# Mutational analysis of a minibinder against a ChsH2 OB-fold protein

The binder covered an exposed β-strand, the neighbouring sheet face and an adjoining loop of the target, a ChsH2 C-terminal OB-fold domain-containing protein from Burkholderiales. All structures and outcomes described here were predicted computationally, not measured in an assay.

Target sequence: MSPVAASPAPLTLSRCADCGRLDGAGRTVCAGCLSFRLEPVEAPGSGRLATWTTIRRAPSQFREDAPYDVAVVDLDAGPRVTGRLAAGGAVPEVGAAVRALACDAPYLLFELLPAAPSDSPDASPR

Starting binder, 65 residues: QRYYDLAERNFRENFAGAPGEFEKPSDPNIYATNHFRTPDGRLLRADLYYRPKTGEIEILYIEEQ

Modelled complex:
Amino acid sequence: MSPVAASPAPLTLSRCADCGRLDGAGRTVCAGCLSFRLEPVEAPGSGRLATWTTIRRAPSQFREDAPYDVAVVDLDAGPRVTGRLAAGGAVPEVGAAVRALACDAPYLLFELLPAAPSDSPDASPR
Amino acid sequence: QRYYDLAERNFRENFAGAPGEFEKPSDPNIYATNHFRTPDGRLLRADLYYRPKTGEIEILYIEEQ
Repeated sequence: MSPVAASPAPLTLSRCADCGRLDGAGRTVCAGCLSFRLEPVEAPGSGRLATWTTIRRAPSQFREDAPYDVAVVDLDAGPRVTGRLAAGGAVPEVGAAVRALACDAPYLLFELLPAAPSDSPDASPR
Repeated sequence: QRYYDLAERNFRENFAGAPGEFEKPSDPNIYATNHFRTPDGRLLRADLYYRPKTGEIEILYIEEQ
């Protein structure tokens, strides 16, 4: 039984009705099979930080937010999505675990999960 | 340099085209510090300007972590 109780916020993703591929919201065609038959689906917002960037001078709609971090996250559910990385956490590291937070903003919001206590390499060989 | 093309591609593919972030050509130039892993496993930090009006990305400086 995991002692961590934090749950990732659900995310709305796009599922192709023809091939079943999941992608982030906002697509008009499936990235895999080019179908236009896309439907919304919820998935857990857990994943790993694939790449991130600090915006030091922002576009007009986010001007007062700068500086802020934008995260690209490889979701455990499969697709790569983009959002903000919440301020005040540890220094981001590529590969770090993140989870989505509930957010009313026009963007997804992720936070870094705390690093697990040192895990033994012999516990999970693959 | 070889990493300049990778840094430009990483930013363009993962950030510049993201819905809702950089959609207006009238936006000012974006100044950003991008962090990514290369295919050969190196961790890079790239300072860059992105010009929404033209779609151009100018890599200013790259540092391997």

The binder's first strand paired with the target strand around Trp52 to Arg57. Its first helix lay over target Thr51, Val70 and Val72, and the following loop reached target Pro59 and Ser60. Each mutant was built on, and compared with, the best design so far, termed the template.

## 1. Y31Q

Binder Tyr31, in the first strand, paired its backbone with target Arg56 and Arg57, and its side chain leaned on and hydrogen-bonded to Arg56. In the Y31Q mutant, the predicted interaction with the target was preserved. Glutamine kept the pairing and rested against Arg57, suggesting that the backbone mattered more than the ring. The template was unchanged.

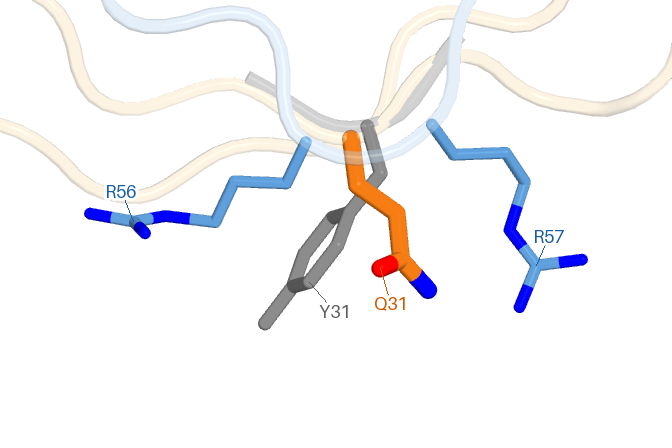
Y31Q beside target Arg56 and Arg57, with the old side chain gray, the new one orange and target residues blue. In every panel, a dashed line is a polar contact in that particular model; the text counts only contacts that most of the models share.

## 2. H35F

Binder His35, further along that strand, made backbone hydrogen bonds to target Thr51 and Trp52 and lay against the tryptophan. The H35F mutant was predicted to bind about as tightly as the template. Phenylalanine reproduced these contacts, so one flat ring apparently substituted for another. The mutation was not adopted here.

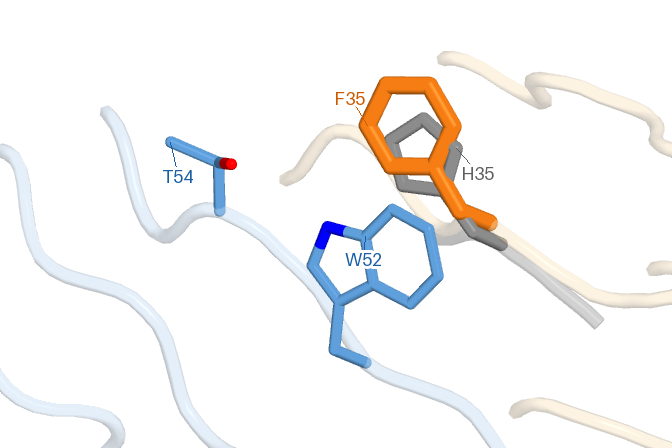
H35F with target Trp52 and Thr54.

## 3. N29E/H35F

Binder Asn29, in the loop before the first strand, only grazed target Arg57, while His35 lay against target Trp52. Set against the template, the N29E/H35F mutant showed superior predicted binding. Glu29 formed a salt bridge with Arg57, and Phe35 kept the histidine's contacts. Because H35F alone had been neutral, the new charge pair was the likelier cause, although N29E was never tested alone. This mutant became the template.

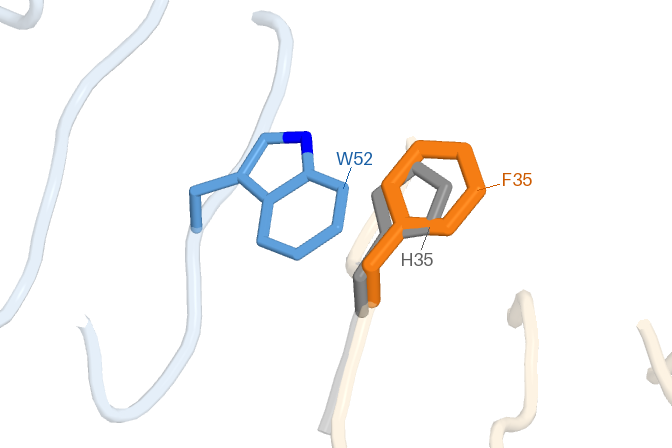
H35F in the double mutant, with target Trp52.

## 4. F22L

Binder Phe22, in the loop after the first helix, rested on target Ile55 and Pro59. Binding of the F22L mutant was computed to be weaker than that of the template. Leucine lost Ile55 and scarcely reached Pro59, probably because it covered less hydrophobic surface than the ring. Phe22 was retained.

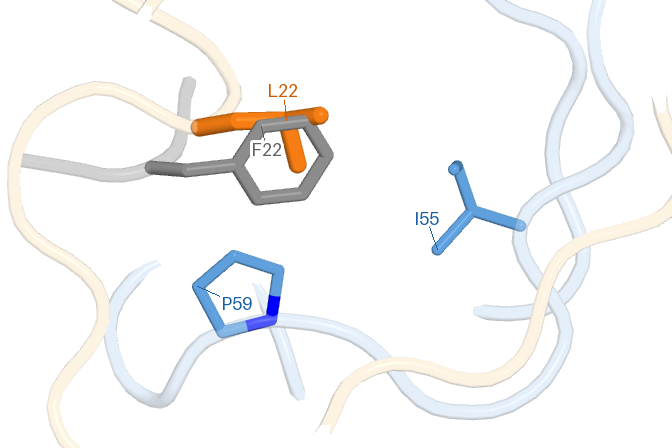
F22L with target Ile55 and Pro59.

## 5. L43N

Binder Leu43, in the second strand, had only marginal contact with target Val94. In the L43N mutant, the predicted interaction was strengthened. Asparagine was equally peripheral, so its own contacts did not explain the gain. Elsewhere the fit shifted: binder Glu21 met target Tyr68, binder Phe22 exchanged target Pro59 for Val70, and binder Ala32 met target Ile55. L43N was carried forward.

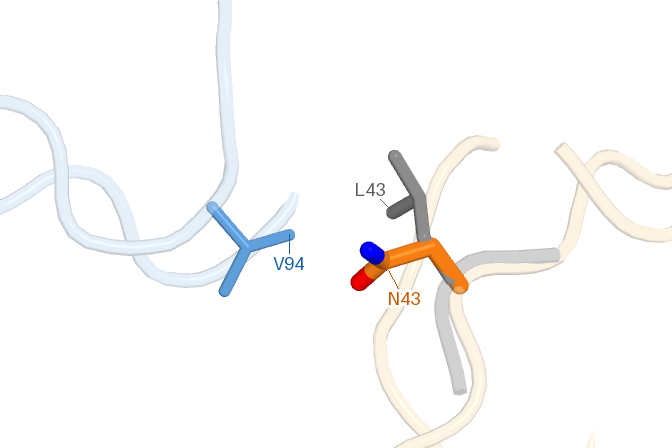
L43N with target Val94.

## 6. F35M

Binder Phe35 lay against target Trp52 and bonded to Thr51 and Trp52 through its backbone. The F35M mutant was predicted to bind far less tightly than the template and was discarded. Methionine kept the same partners, but a flexible chain plausibly matched the flat indole less well than a ring did.

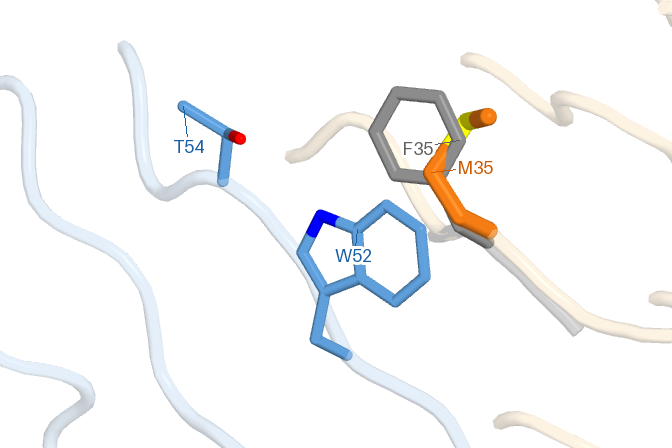
F35M with target Trp52 and Thr54.

## 7. I30P/F35H

Binder Ile30, at the start of the first strand, contacted target Ile55 and Pro59, and Phe35 adjoined target Trp52. Compared with the template, the I30P/F35H mutant showed far inferior predicted binding and was dropped. Pro30 lost both hydrophobic partners and merely brushed target Arg57, whereas His35 stayed on Trp52 and added a hydrogen bond to it. Proline, which suits strands poorly, was the likelier cause, but the mutations were not separated in this template.

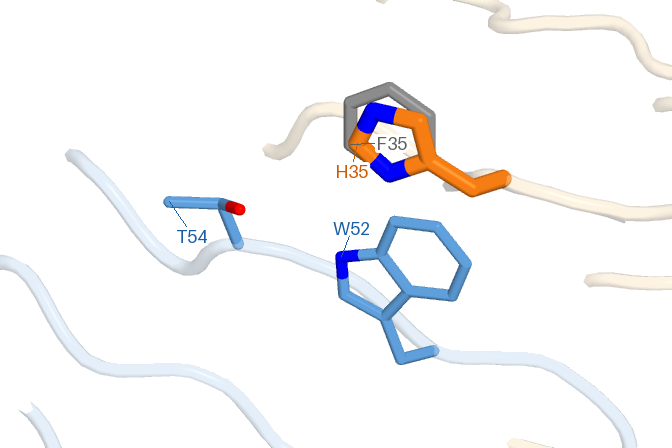
F35H in the I30P/F35H mutant, with target Trp52 and Thr54.

## 8. E21L

Binder Glu21, in the loop after the first helix, touched target Phe62 and Tyr68 and hydrogen-bonded to the tyrosine. For the E21L mutant, computed binding was stronger than that of the template. Leucine settled onto target Ile55 and Val70, a nonpolar patch that presumably suited it. Binder Phe22 moved from that patch to target Phe62 and Tyr107, and binder Glu23 reached target Pro59. This mutant became the template.

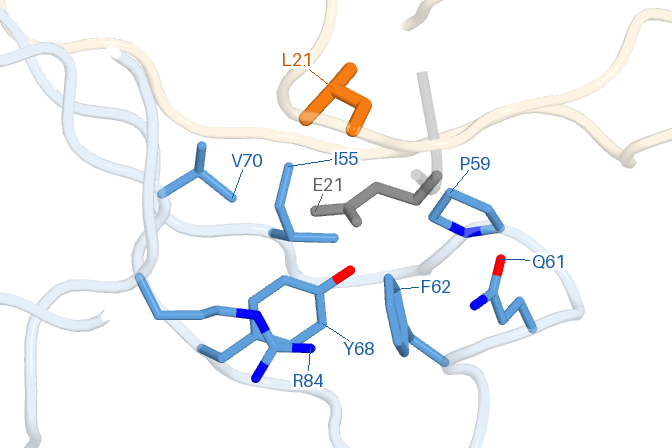
E21L with target Ile55, Pro59, Gln61, Phe62, Tyr68, Val70 and Arg84.

## 9. K24P/F35H

Binder Lys24, in the same loop, had no persistent target partner, and Phe35 lay against target Trp52. In the K24P/F35H mutant, the predicted interaction was greatly weakened, and the template stood. Pro24 also stayed clear of the target and His35 kept Trp52, but binder Phe22 lost target Phe62 and Tyr107. Proline may have distorted the loop. However, both double mutants containing F35H fared badly, so a cost from histidine could not be excluded.

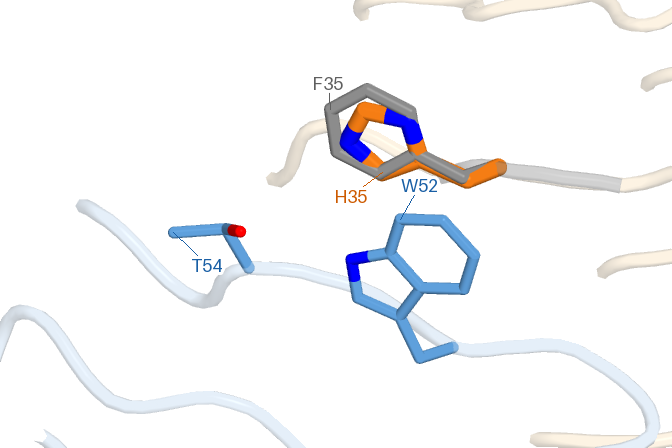
F35H in the K24P/F35H mutant, with target Trp52 and Thr54.

## 10. F15E/Y49E

Binder Phe15, in the first helix, nestled among target Thr51, Trp52, Thr53, Val70 and Val72. Binder Tyr49, in the second strand, grazed target Arg57. The F15E/Y49E mutant was predicted to bind much less tightly than the template and was rejected. Neither glutamate held a lasting contact, and binder Asn14 lost target Thr51 and Arg80. Replacing a hydrophobic anchor with a charge probably dominated, although F15E was not isolated.

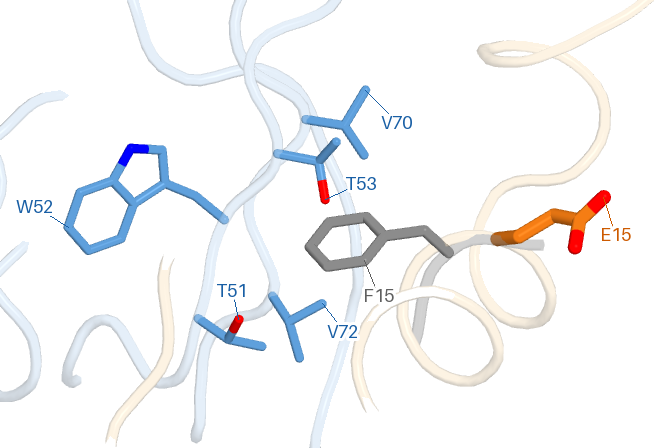
F15E with target Thr51, Trp52, Thr53, Val70 and Val72.

## 11. F22I

Binder Phe22 now sat against target Phe62 and Tyr107. Set against the template, the F22I mutant had inferior predicted binding and was not kept. Isoleucine found no stable partner, and binder Leu21 lost target Ile55. As with leucine earlier, an aliphatic side chain seemed to lack the ring's reach.

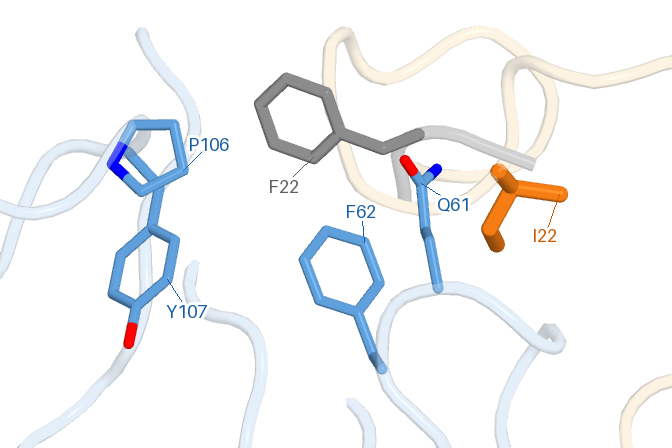
F22I with target Gln61, Phe62, Pro106 and Tyr107.

## 12. P19D

Binder Pro19, in the loop after the first helix, hydrogen-bonded through its backbone to target Thr82. Computed binding of the P19D mutant was on par with that of the template, which was retained. Aspartate only skimmed target Ala25 and Thr82, suggesting that the lost bond contributed little.

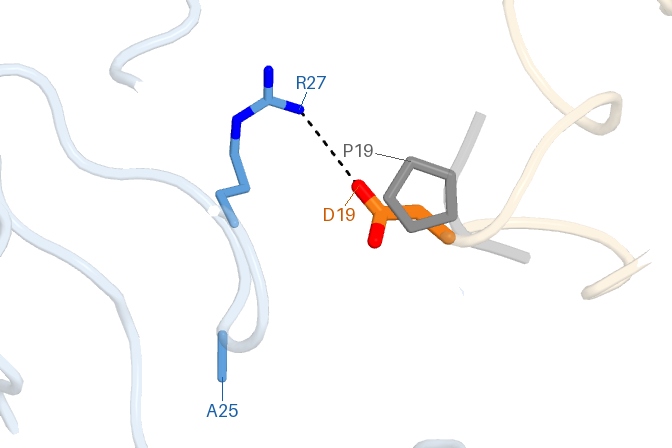
P19D with target Ala25 and Arg27.

## 13. T33V

Binder Thr33, midway along the first strand, paired with the backbone of target Thr54 and hydrogen-bonded to Arg56. In the T33V mutant, the predicted interaction was preserved. Valine kept the pairing, added a backbone bond to target Thr53 and lay against Arg56. A β-branched shape appeared sufficient without the hydroxyl. The template kept threonine.

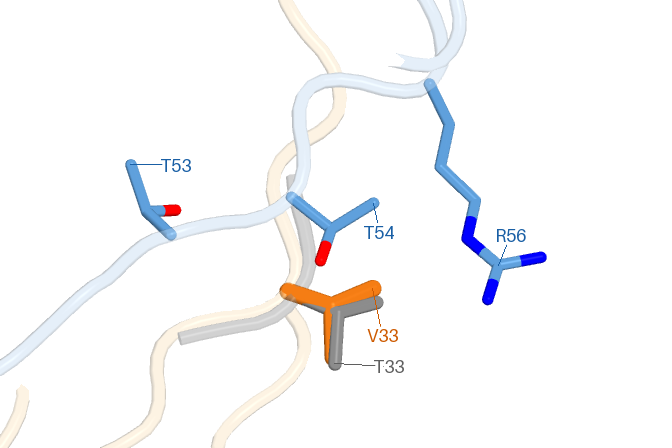
T33V with target Thr53, Thr54 and Arg56.

## 14. F35L

Binder Phe35 supplied a ring against target Trp52 and backbone bonds to Thr51 and Trp52. The F35L mutant was predicted to bind far less tightly than the template and was set aside. Leucine kept these partners, although binder Asn14 and Asn34 lost hydrogen bonds to target Arg80 and Thr53, respectively. Together with methionine, this implied that the position favored aromatic shape over hydrophobicity alone.

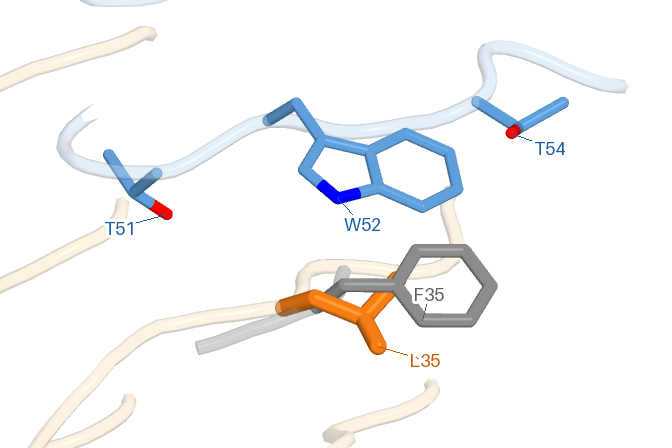
F35L with target Thr51, Trp52 and Thr54.

## 15. E29Q/Y49W

Binder Glu29 formed the salt bridge with target Arg57, which binder Tyr49 touched lightly. Compared with the template, the E29Q/Y49W mutant showed inferior predicted binding and was not adopted. Gln29 only brushed target Pro59, Trp49 made no lasting contact, and binder Phe22 lost its aromatic partners. The result was consistent with a useful charge at position 29, but the tryptophan may have contributed.

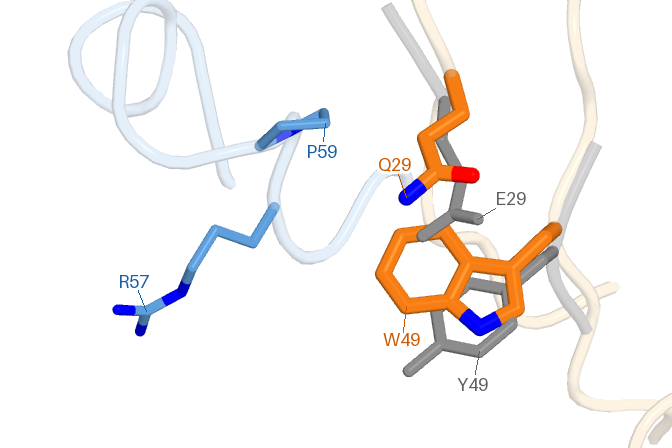
E29Q/Y49W with target Arg57 and Pro59.

## 16. D27T

Binder Asp27, in the loop before the first strand, rested on target Pro59 and hydrogen-bonded to the backbone and side chain of Ser60. Binding of the D27T mutant was computed to be weaker than that of the template, which stood. Threonine kept Pro59 but lost Ser60, and binder Leu21 and Phe22 shifted. The carboxylate had probably pinned the two loops together.

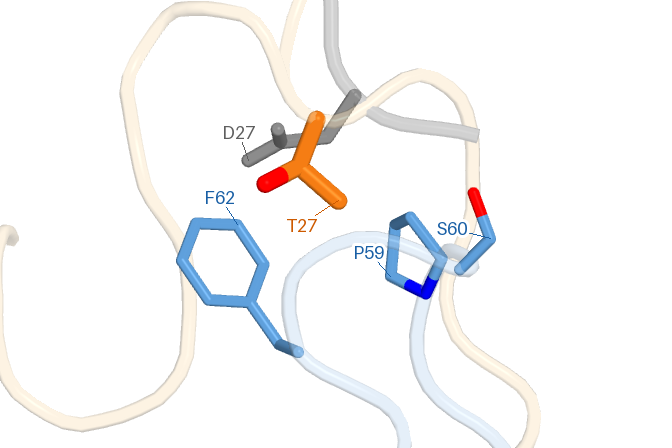
D27T with target Pro59, Ser60 and Phe62.

## 17. D27E

The same binder aspartate, bonded to target Ser60 beside Pro59, was lengthened by one methylene. In the D27E mutant, the predicted interaction was greatly weakened, so Asp27 remained. Glutamate engaged neither residue, and binder Phe22 and Glu23 also lost their contacts. Charge alone was evidently insufficient, and the site seemed to require aspartate's shorter reach.

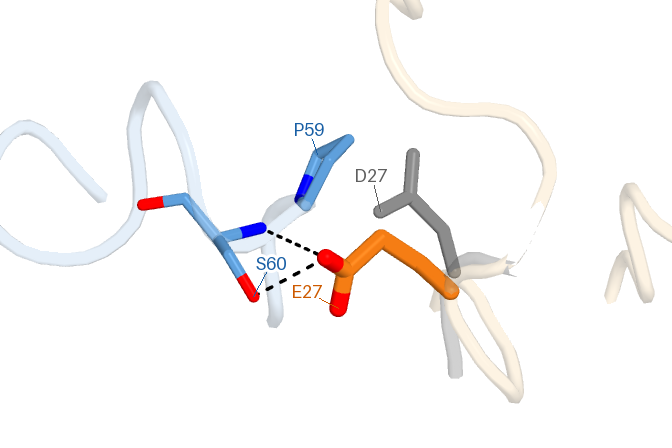
D27E with target Pro59 and Ser60.

## 18. F11R/F15R

In the binder's first helix, Phe11 grazed target Thr53, and Phe15 occupied the patch around target Val70 and Val72. The F11R/F15R mutant was predicted to bind far less tightly than the template and was rejected. It could not be placed reliably on the target, so no new contacts were assigned. The arginines may have removed the hydrophobic anchor or destabilized the binder, and their individual effects were unresolved.

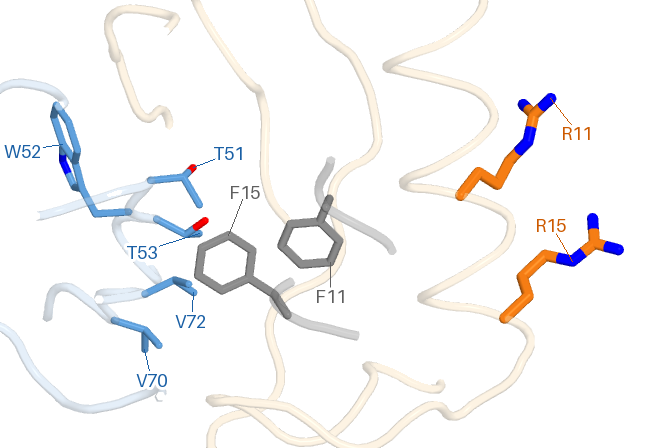
F11R/F15R laid onto the earlier design's pose, with target Thr51, Trp52, Thr53, Val70 and Val72.

## 19. N43W

Binder Asn43, in the second strand, made only glancing contact with target Val94. Set against the template, the N43W mutant showed far inferior predicted binding and was discarded. Tryptophan reached target Trp52 and Val94, but binder Asn34 lost its hydrogen bond to target Thr51. The added bulk may have disturbed the adjacent strand pairing, outweighing the extra contact.

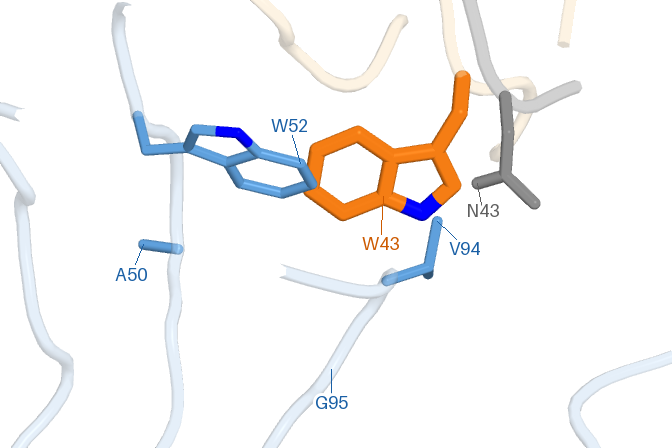
N43W with target Ala50, Trp52, Val94 and Gly95.

## Final design and target preferences

The best design carried E21L/N29E/H35F/L43N. Its predicted binding was far better than that of the starting binder, and its interface was modelled with confidence.

Final sequence: QRYYDLAERNFRENFAGAPGLFEKPSDPEIYATNFFRTPDGRNLRADLYYRPKTGEIEILYIEEQ

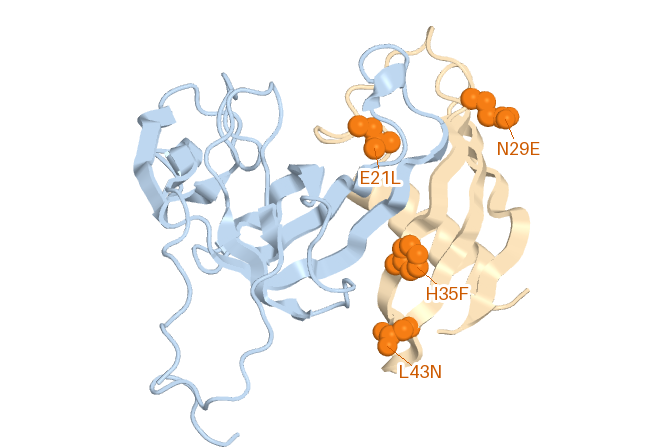
The final complex, with the target pale blue, the binder pale orange and side chains that differ from the start shown as orange spheres.

The predictions favored a binder strand paired with the target from Trp52 to Arg57. Along it, binder positions 31 and 33 tolerated glutamine and valine, whereas position 35 called for an aromatic ring against target Trp52, with phenylalanine the safest choice. Hydrophobic coverage came from binder Leu21 on target Ile55 and Val70, and binder Phe22 on target Phe62 and Tyr107. Binder Phe15, over target Val70 and Val72, and binder Ile30, on target Ile55 and Pro59, also appeared important, although both were changed only in double mutants.

Among polar contacts, the predictions favored aspartate specifically at binder position 27, facing target Ser60, and probably glutamate at position 29, facing target Arg57. Position 43 did best with a small polar asparagine. They disfavored aliphatic replacements at positions 22 and 35, threonine or glutamate at 27, and tryptophan at 43. With less certainty, they also argued against charge at position 15 and proline at 24 or 30.